# Reading a nanobody's interface with TusB

Our starting design is a 123-residue nanobody that sits against the helices and strands of an archaeal sulfurtransferase complex subunit, TusB.

Target: MKTILFLNKLDPQAISLAEALREKGEEVDAVLIQDAVYLALRGGRYSADVERAVENGVRFYLLENDVEKRGIRHKLTADPELVDYDALVELLLREDRRVLNL

Starting nanobody: QVQLVETGGGLVQAGGSLRLSCAASGSNFRILVVGWFRQAPGKEREFVATILVVIGKTYYADSVKGRFTISRDNGKNMVYLQMHSLKPEDTAIYYCAALIQDLTLSPEAYLYWGQGTQVTVSS

The predicted pose of the binder on its target:
């Protein structure tokens, strides 16, 4: 199973879900927009959880516009992939995966 | 069951205009993303325009910027693609696609495609 977790708010329980799905053998992409990008803030409250999720194979995608608007581009942990709107549309509208809107 | 139906295609002269419609039928759903795609004979399907509803943003392929406008009726489940200054290169089957969350099955969202509508632009 290929699963996208689509998240637009600062909700650390999404990280726990991502890891649980990985343990079941799913491919997991976490797509973060708006305030959810703060989950990946280096030294932030949840940075250790994000780092652990990446070690467990979760891939993180952050909307570049939201990262830039918040001034945190150089403050992200775990080297997430930054995506523009075009790449975001491609991720969300792929036929070979399900989307969980969290 | 959600269904997407495109209408408004047809034959038009170069420089002309068309308005495509995409109607989403069904109940108890939320649209997260709506996009228009097109596929010309012998080519791969390509992105045209999208509304990222969660963000409130529209985005267009470079080839259609300034000529096409995507819009949505917030009170209805209707999405429109207004096309102006049409060129023969715009000839294609146009598909609407939507990422839709069934509110009875939250949090899962599914991708739905319409069957397409033909747009033919003659020189």
């Amino acid at each position: 199973m290929k699963t996208i977790l689509f998240l637009n708010k600062l909700d650390p329980q999404a990280i726990s879900l991502a890891e649980a799905l990985r343990e079941k053998g799913e491919e997991v992409d976490a797509v973060l927009i708006q305030d959810a990008v703060y989950l990946a803030l280096r030294g932030g409250r949840y940075s250790a959880d994000v780092e652990r999720a990446v070690e467990n194979g979760v891939r993180f995608y952050l909307l570049e516009n939201d990262v830039e608007k918040r001034g945190i581009r150089h403050k992200l942990t775990a080297d997430p992939e930054l995506v523009d709107y075009d790449a975001l549309v491609e991720l969300l509208l792929r036929e070979d995966r399900r989307v969980l809107n969290l | 069951q959600v269904q997407l139906v495109e209408t408004g295609g047809g034959l038009v002269q170069a420089g002309g205009s068309l308005r495509l419609s995409c109607a989403a039928s069904g109940s108890n759903f939320r649209i997260l993303v709506v996009g228009w795609f097109r596929q010309a004979p012998g080519k791969e399907r390509e992105f045209v325009a999208t509304i990222l509803v969660v963000i409130g943003k529209t985005y267009y392929a470079d080839s259609v910027k300034g000529r096409f406008t995507i819009s949505r009726d917030n009170g209805k489940n209707m999405v429109y693609l207004q096309m102006h200054s049409l060129k023969p290169e715009d000839t294609a089957i146009y598909y609407c696609a939507a990422l839709i969350q069934d509110l009875t099955l939250s949090p899962e969202a599914y991708l739905y495609w319409g069957q397409g509508t033909q747009v033919t632009v003659s020189s």

Numbering runs sequentially along each chain, without an antibody scheme. Every structure and binding effect described here is predicted by computation, not measured.

The nanobody's CDR2 loop rests on target Phe6, Tyr85, Asp86 and Val89. CDR3 follows the target strand from Arg98 to Asn101, making backbone hydrogen bonds, while CDR1 touches target Leu93 and Asn101. From the framework, Phe37 meets target Leu93, and Arg45 and Trp113 bond to target Glu95.

All mutations are in the nanobody. Each mutant is made from and compared with the parent, the best design so far, which stays unless replaced.

## 1. Positions 32, 54, 107 and 109

Leu32 touches target Asn101 and Val54 target Phe6, while Pro107 and Ala109 hydrogen-bond to the target strand's backbone. What follows from Leu32Ile, Val54Leu, Pro107Tyr and Ala109Ser?

Prediction: The modelled interaction gets weaker. No reliable pose emerges, so contacts cannot tell us which mutation is responsible.

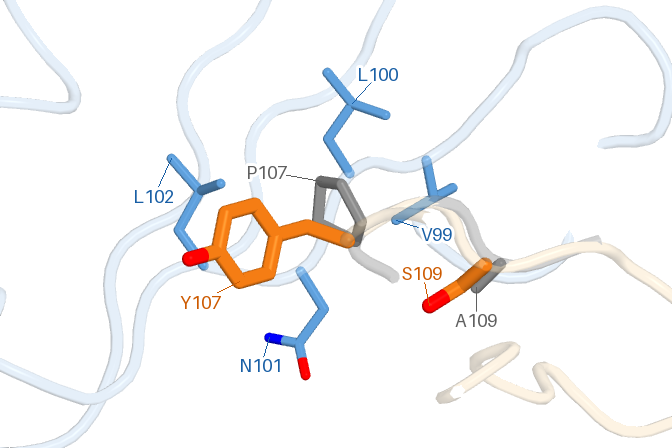
Pro107Tyr and Ala109Ser by target Val99 to Leu102, with old side chains gray, new ones orange and target residues blue. Dashes in these pictures mark polar contacts in a single prediction; the description keeps to bonds found in a majority of the models.

## 2. Positions 50, 55 and 109

Thr50 lies against target Val89, Ile55 against target Tyr85, and Ala109 bonds to target Val99's backbone. How do Thr50Tyr, Ile55His and Ala109Tyr fare?

Prediction: Predicted binding is greatly reduced. The mutant cannot be placed with confidence; perhaps three added rings crowd the interface.

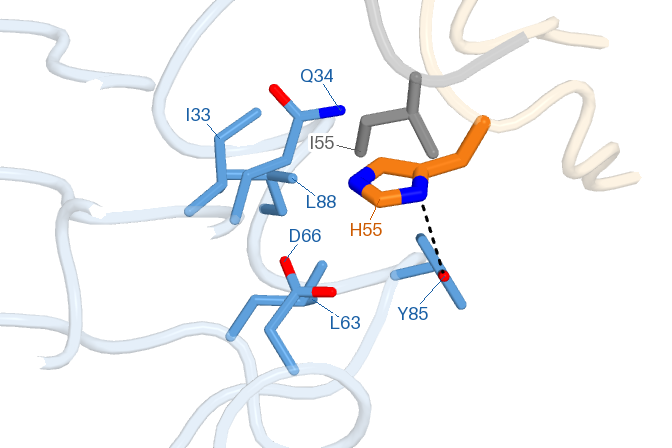
Ile55His near target Ile33, Gln34, Leu63 and Tyr85.

## 3. Positions 33, 54 and 111

Val33 and Leu111 share target Leu93, Leu111 also reaches target Glu95, and Val54 meets target Phe6. What about Val33Ile, Val54Thr and Leu111Tyr?

Prediction: The modelled interface deteriorates sharply, leaving no dependable pose. Bulk near target Leu93 or polarity near target Phe6 could be responsible.

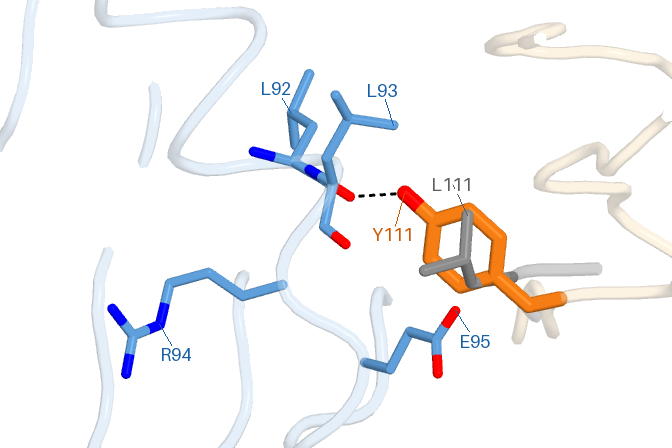
Leu111Tyr beside target Leu92 to Glu95.

## 4. Positions 52 and 55

Leu52 contacts target Tyr85 and Val89, and Ile55 only target Tyr85. Does exchanging isomers, Leu52Ile and Ile55Leu, matter?

Prediction: Predicted binding is improved, and this becomes the parent. Ile52 retains only target Val89, but Leu55 now reaches target Ile33, Gln34, Leu63 and Tyr85. Leucine branches farther from the backbone, which may suit this largely nonpolar pocket.

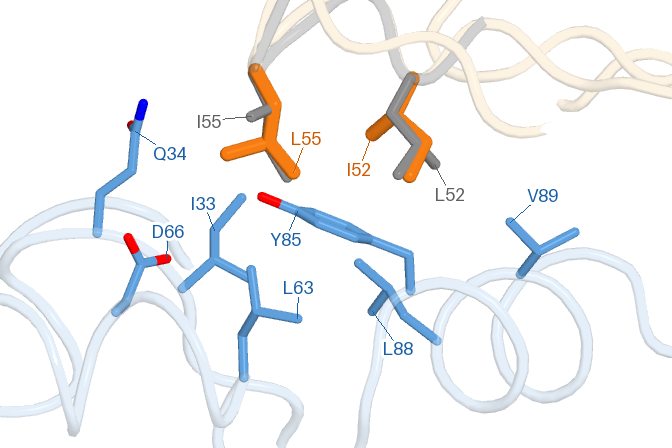
Leu52Ile and Ile55Leu among target Ile33, Leu63, Tyr85 and Val89.

## 5. Positions 30, 57, 58 and 104

Arg30 grazes target Asn101, Lys57 leans on target Tyr85, and Thr58 and Thr104 make no lasting contact. What do Arg30Lys, Lys57Val, Thr58Leu and Thr104Asp do?

Prediction: The modelled interaction gets stronger, and all four carry forward. These positions keep their contact pattern, while Ile52 gains target Tyr85 and Leu88. Compact valine may let CDR2 settle closer, though its effect is not isolated.

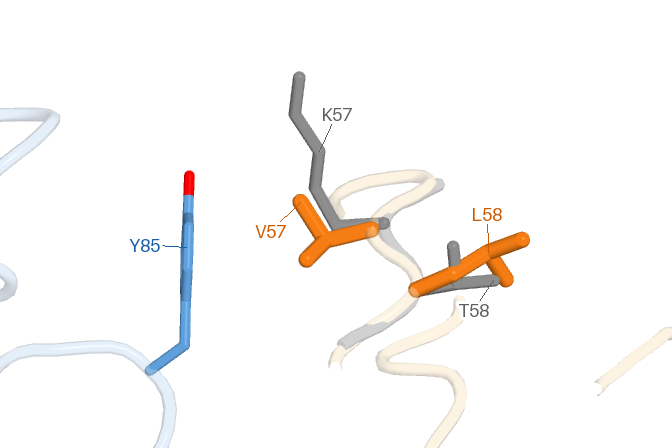
Lys57Val and Thr58Leu with target Tyr85.

## 6. Positions 52 and 57

Ile52 now covers target Tyr85, Leu88 and Val89, and Val57 shares that tyrosine. Where do Ile52Glu and Val57Ile lead?

Prediction: The pair is expected to hurt badly. The pose is uncertain, plausibly because burying a carboxylate among nonpolar side chains is costly.

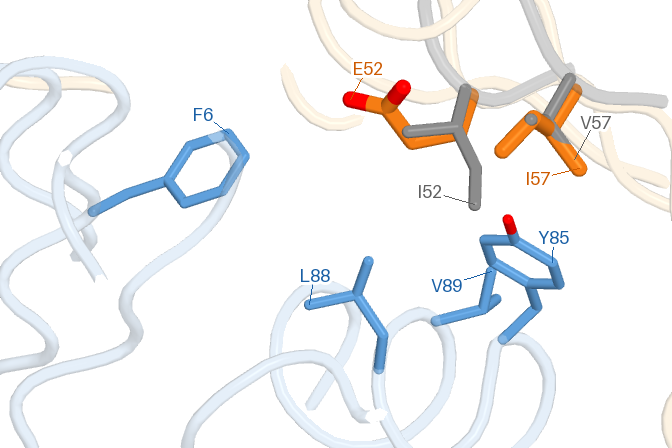
Ile52Glu and Val57Ile near target Phe6, Tyr85, Leu88 and Val89.

## 7. Positions 52 and 99

Ile52 sits on that same patch, and the nanobody's Leu99 contacts target Val99. What happens with Ile52Trp and Leu99Tyr?

Prediction: The modelled interaction gets much weaker. No trustworthy pose remains; either ring may need more room than is available.

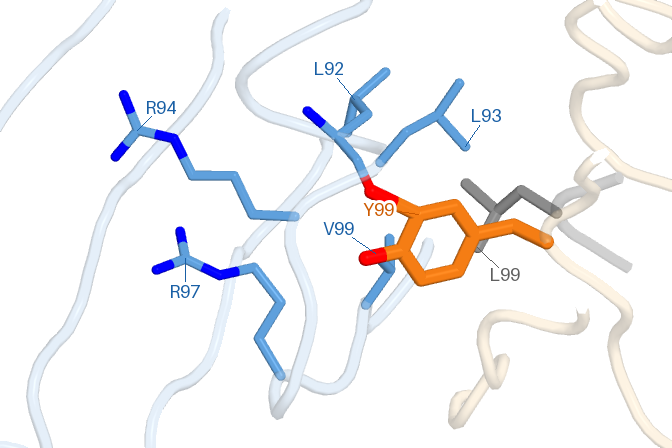
Leu99Tyr near target Leu92, Leu93 and Val99.

## 8. Positions 52, 54, 57 and 99

Ile52 and Val57 flank target Tyr85, Val54 meets target Phe6, and Leu99 meets target Val99. How do Ile52Asp, Val54Ser, Val57Tyr and Leu99Val compare?

Prediction: Predicted binding is sharply reduced, with no convincing placement. Making two hydrophobic contact residues polar is one possible cause.

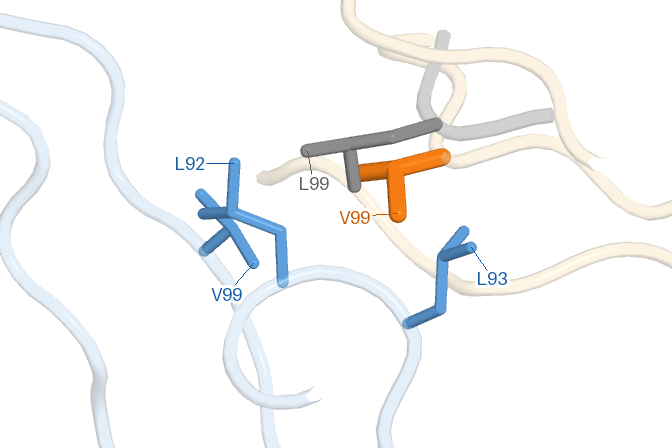
Leu99Val near target Leu92, Leu93 and Val99.

## 9. Positions 30 and 109

Lys30 brushes target Asn101, and Ala109 bonds to target Val99's backbone. What comes of Lys30Thr and Ala109Val?

Prediction: The modelled interface deteriorates. Thr30 makes no steady contact. Val109 keeps the bond and adds packing on target Val99 and Asn101, and Leu99 gains target Leu93. However, Ile52 loses target Leu88 and Gln101 loses packing on target Asn101, suggesting that the added bulk shifts the fit.

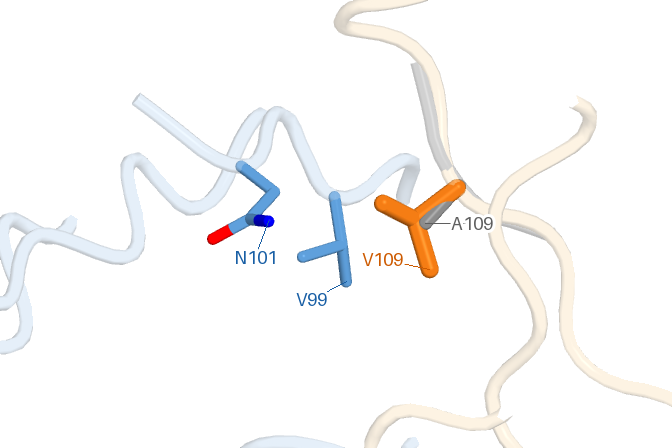
Ala109Val beside target Val99 and Asn101.

## 10. Positions 52 and 57

Ile52 touches target Tyr85, Leu88 and Val89, and Val57 the tyrosine alone. What if Ile52Leu and Val57Lys restore the starting residues?

Prediction: The reversal is expected to hurt. Both positions keep their partners, so contacts do not explain it. Isoleucine and valine, which branch near the backbone, may together hold the loop in better shape.

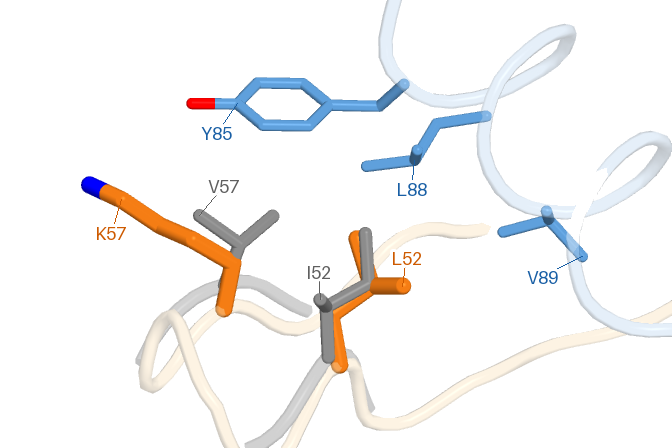
Ile52Leu and Val57Lys against target Tyr85, Leu88 and Val89.

## 11. Positions 34, 59 and 106

Tyr59 rests on target Tyr85 and Asp86, whereas Val34 and Ser106 have no steady target partner. What do you expect from Val34Ile, Tyr59Asp and Ser106Gly?

Prediction: The modelled interface improves, giving a new parent. Asp59 keeps target Tyr85 but brings like charge near target Asp86. Leu99 gains target Leu93, Thr50 loses target Val89, and Gln101 loses packing on target Asn101. These contacts do not explain the gain; Ile34 and Gly106, still without partners, might act through loop shape.

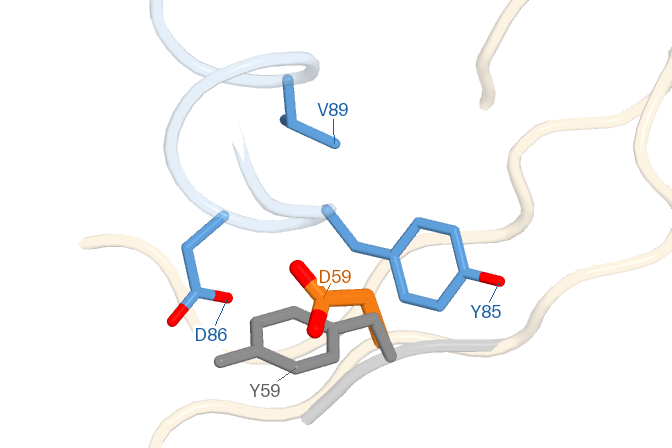
Tyr59Asp near target Tyr85, Asp86 and Val89.

## 12. Positions 55, 57 and 99

Leu55 occupies the pocket by target Ile33 and Leu63, Val57 touches target Tyr85, and Leu99 spans target Leu92, Leu93 and Val99. How do Leu55Asp, Val57Leu and Leu99Ile perform?

Prediction: Binding is predicted to be far weaker, and the pose becomes unreliable. Charge in that nonpolar pocket is a likely contributor.

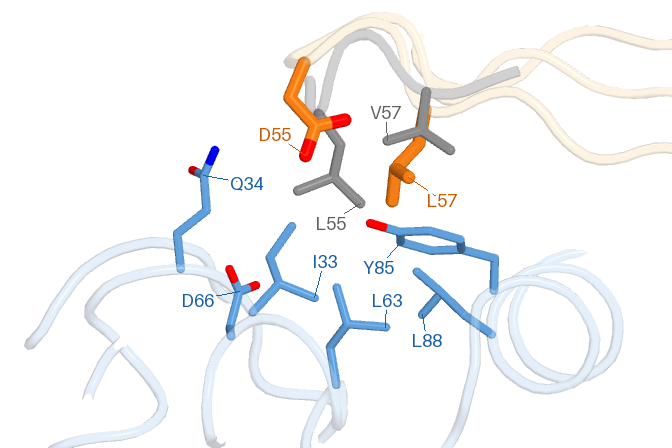
Leu55Asp and Val57Leu laid onto the parent's pose, near target Ile33, Leu63 and Tyr85.

## 13. Positions 107, 108 and 109

Pro107 and Glu108 lie on target Leu100, Glu108 forms a salt bridge with target Arg98, and Pro107 and Ala109 supply backbone bonds. What about Pro107Leu, Glu108Pro and Ala109Leu?

Prediction: The modelled interface deteriorates greatly. Both backbone bonds survive and Leu109 adds packing, but the salt bridge goes and Leu107 trades target Leu100 for Leu102. Contacts also shift in CDR1 and CDR2, so the damage may extend beyond the lost charge pair.

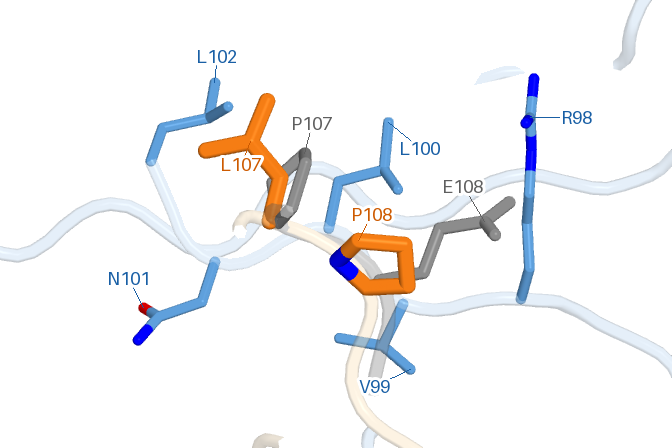
Pro107Leu and Glu108Pro along target Arg98 to Leu102.

## 14. Positions 107 and 111

Pro107 touches target Leu100 and bonds to target Asn101; Leu111 contacts target Leu93 and Glu95. What results from Pro107Leu and Leu111Asp?

Prediction: Predicted binding is reduced. Leu107 keeps only the backbone bond, and both Asp111 and Leu99 lose target Leu93. Asp111 also sits near target Glu95, where repulsion is likely. New contacts from Val33 and Thr50 to target Val89 apparently cannot compensate.

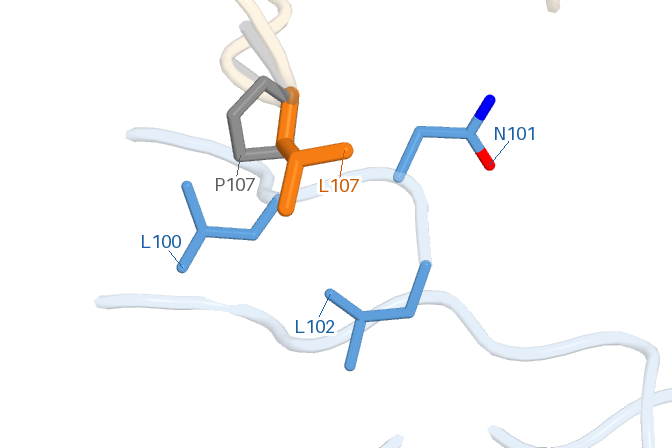
Pro107Leu beside target Leu100, Asn101 and Leu102.

## 15. Positions 32, 55, 107 and 111

Leu32 and Pro107 meet target Asn101, Leu55 fills its pocket, and Leu111 touches target Leu93 and Glu95. How does the interface take Leu32Phe, Leu55Tyr, Pro107Lys and Leu111Tyr?

Prediction: The set is expected to hurt severely. No credible pose is found, perhaps because three rings replace well-fitted leucines.

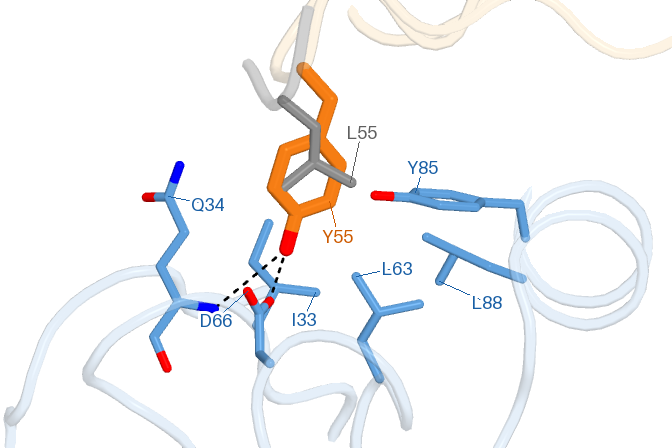
Leu55Tyr near target Ile33, Gln34, Leu63 and Tyr85.

## 16. Positions 30, 33 and 108

Lys30 skims target Asn101, Val33 contacts target Leu93, and Glu108 pairs with target Arg98. What changes with Lys30Leu, Val33Phe and Glu108Leu?

Prediction: The modelled interaction gets weaker. Leu30 remains peripheral, Phe33 adds target Val89, and Leu108 lies against target Arg98 and Leu100. The salt bridges from position 108 and from Arg45 both disappear, a loss that probably outweighs the extra packing.

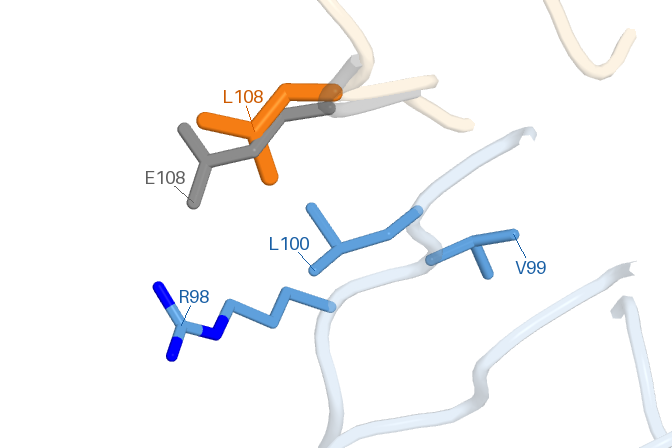
Glu108Leu beside target Arg98, Val99 and Leu100.

## 17. Positions 54, 57 and 101

Val54 touches target Phe6, Val57 touches target Tyr85, and Gln101 hydrogen-bonds to target Asn101. What do Val54Asn, Val57Ile and Gln101Arg bring?

Prediction: Predicted binding is greatly reduced. Asn54 exchanges target Phe6 for a backbone hydrogen bond to target Gln34, Ile57 keeps its partner, Arg101 bonds to target Asn101's backbone, and Leu99 loses target Leu93. The new bonds may be poor substitutes for hydrophobic packing.

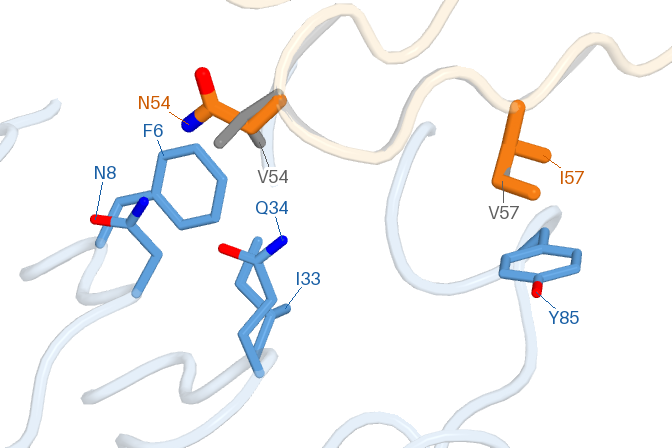
Val54Asn and Val57Ile near target Phe6, Gln34 and Tyr85.

## The resulting design

Mutant 11 is the best overall, with a confidently modelled interface and predicted binding far better than the start's. It carries Arg30Lys, Val34Ile, Leu52Ile, Ile55Leu, Lys57Val, Thr58Leu, Tyr59Asp, Thr104Asp and Ser106Gly.

Final nanobody: QVQLVETGGGLVQAGGSLRLSCAASGSNFKILVIGWFRQAPGKEREFVATIIVVLGVLDYADSVKGRFTISRDNGKNMVYLQMHSLKPEDTAIYYCAALIQDLDLGPEAYLYWGQGTQVTVSS

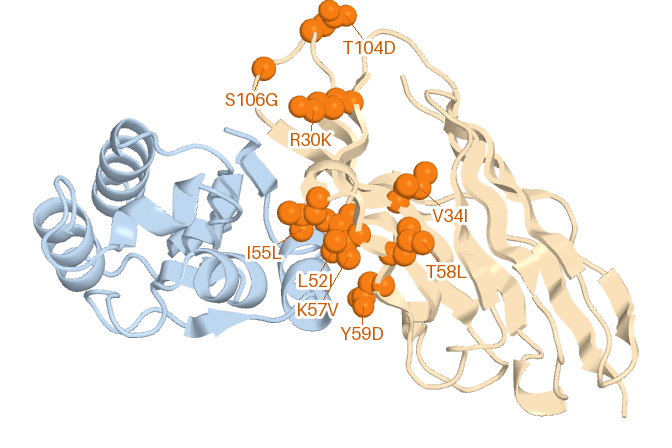
The final complex, with the target pale blue, the nanobody pale orange and side chains that differ from the start as orange spheres.

## What TusB asks of a binder

The predictions favor medium-sized aliphatic side chains in CDR2: Ile52 on target Tyr85, Leu88 and Val89, Val54 on target Phe6, Leu55 between target Ile33, Gln34, Leu63 and Tyr85, and Val57 on target Tyr85. The nanobody's Val33, Phe37, Leu99 and Leu111 form a second hydrophobic cluster around target Leu93.

Along the target strand, they favor compact Pro107 and Ala109 making backbone bonds, with Gln101 bonding to target Asn101. Complementary charges complete the fit: Glu108 with target Arg98, and Arg45 with target Glu95.

They disfavor new aromatic rings at contact positions, acids at 52, 55 or 111, polar residues at 54, and trading salt bridges for packing. Because mutations always came in groups, these preferences are inferred from combinations, and none is established for a single residue.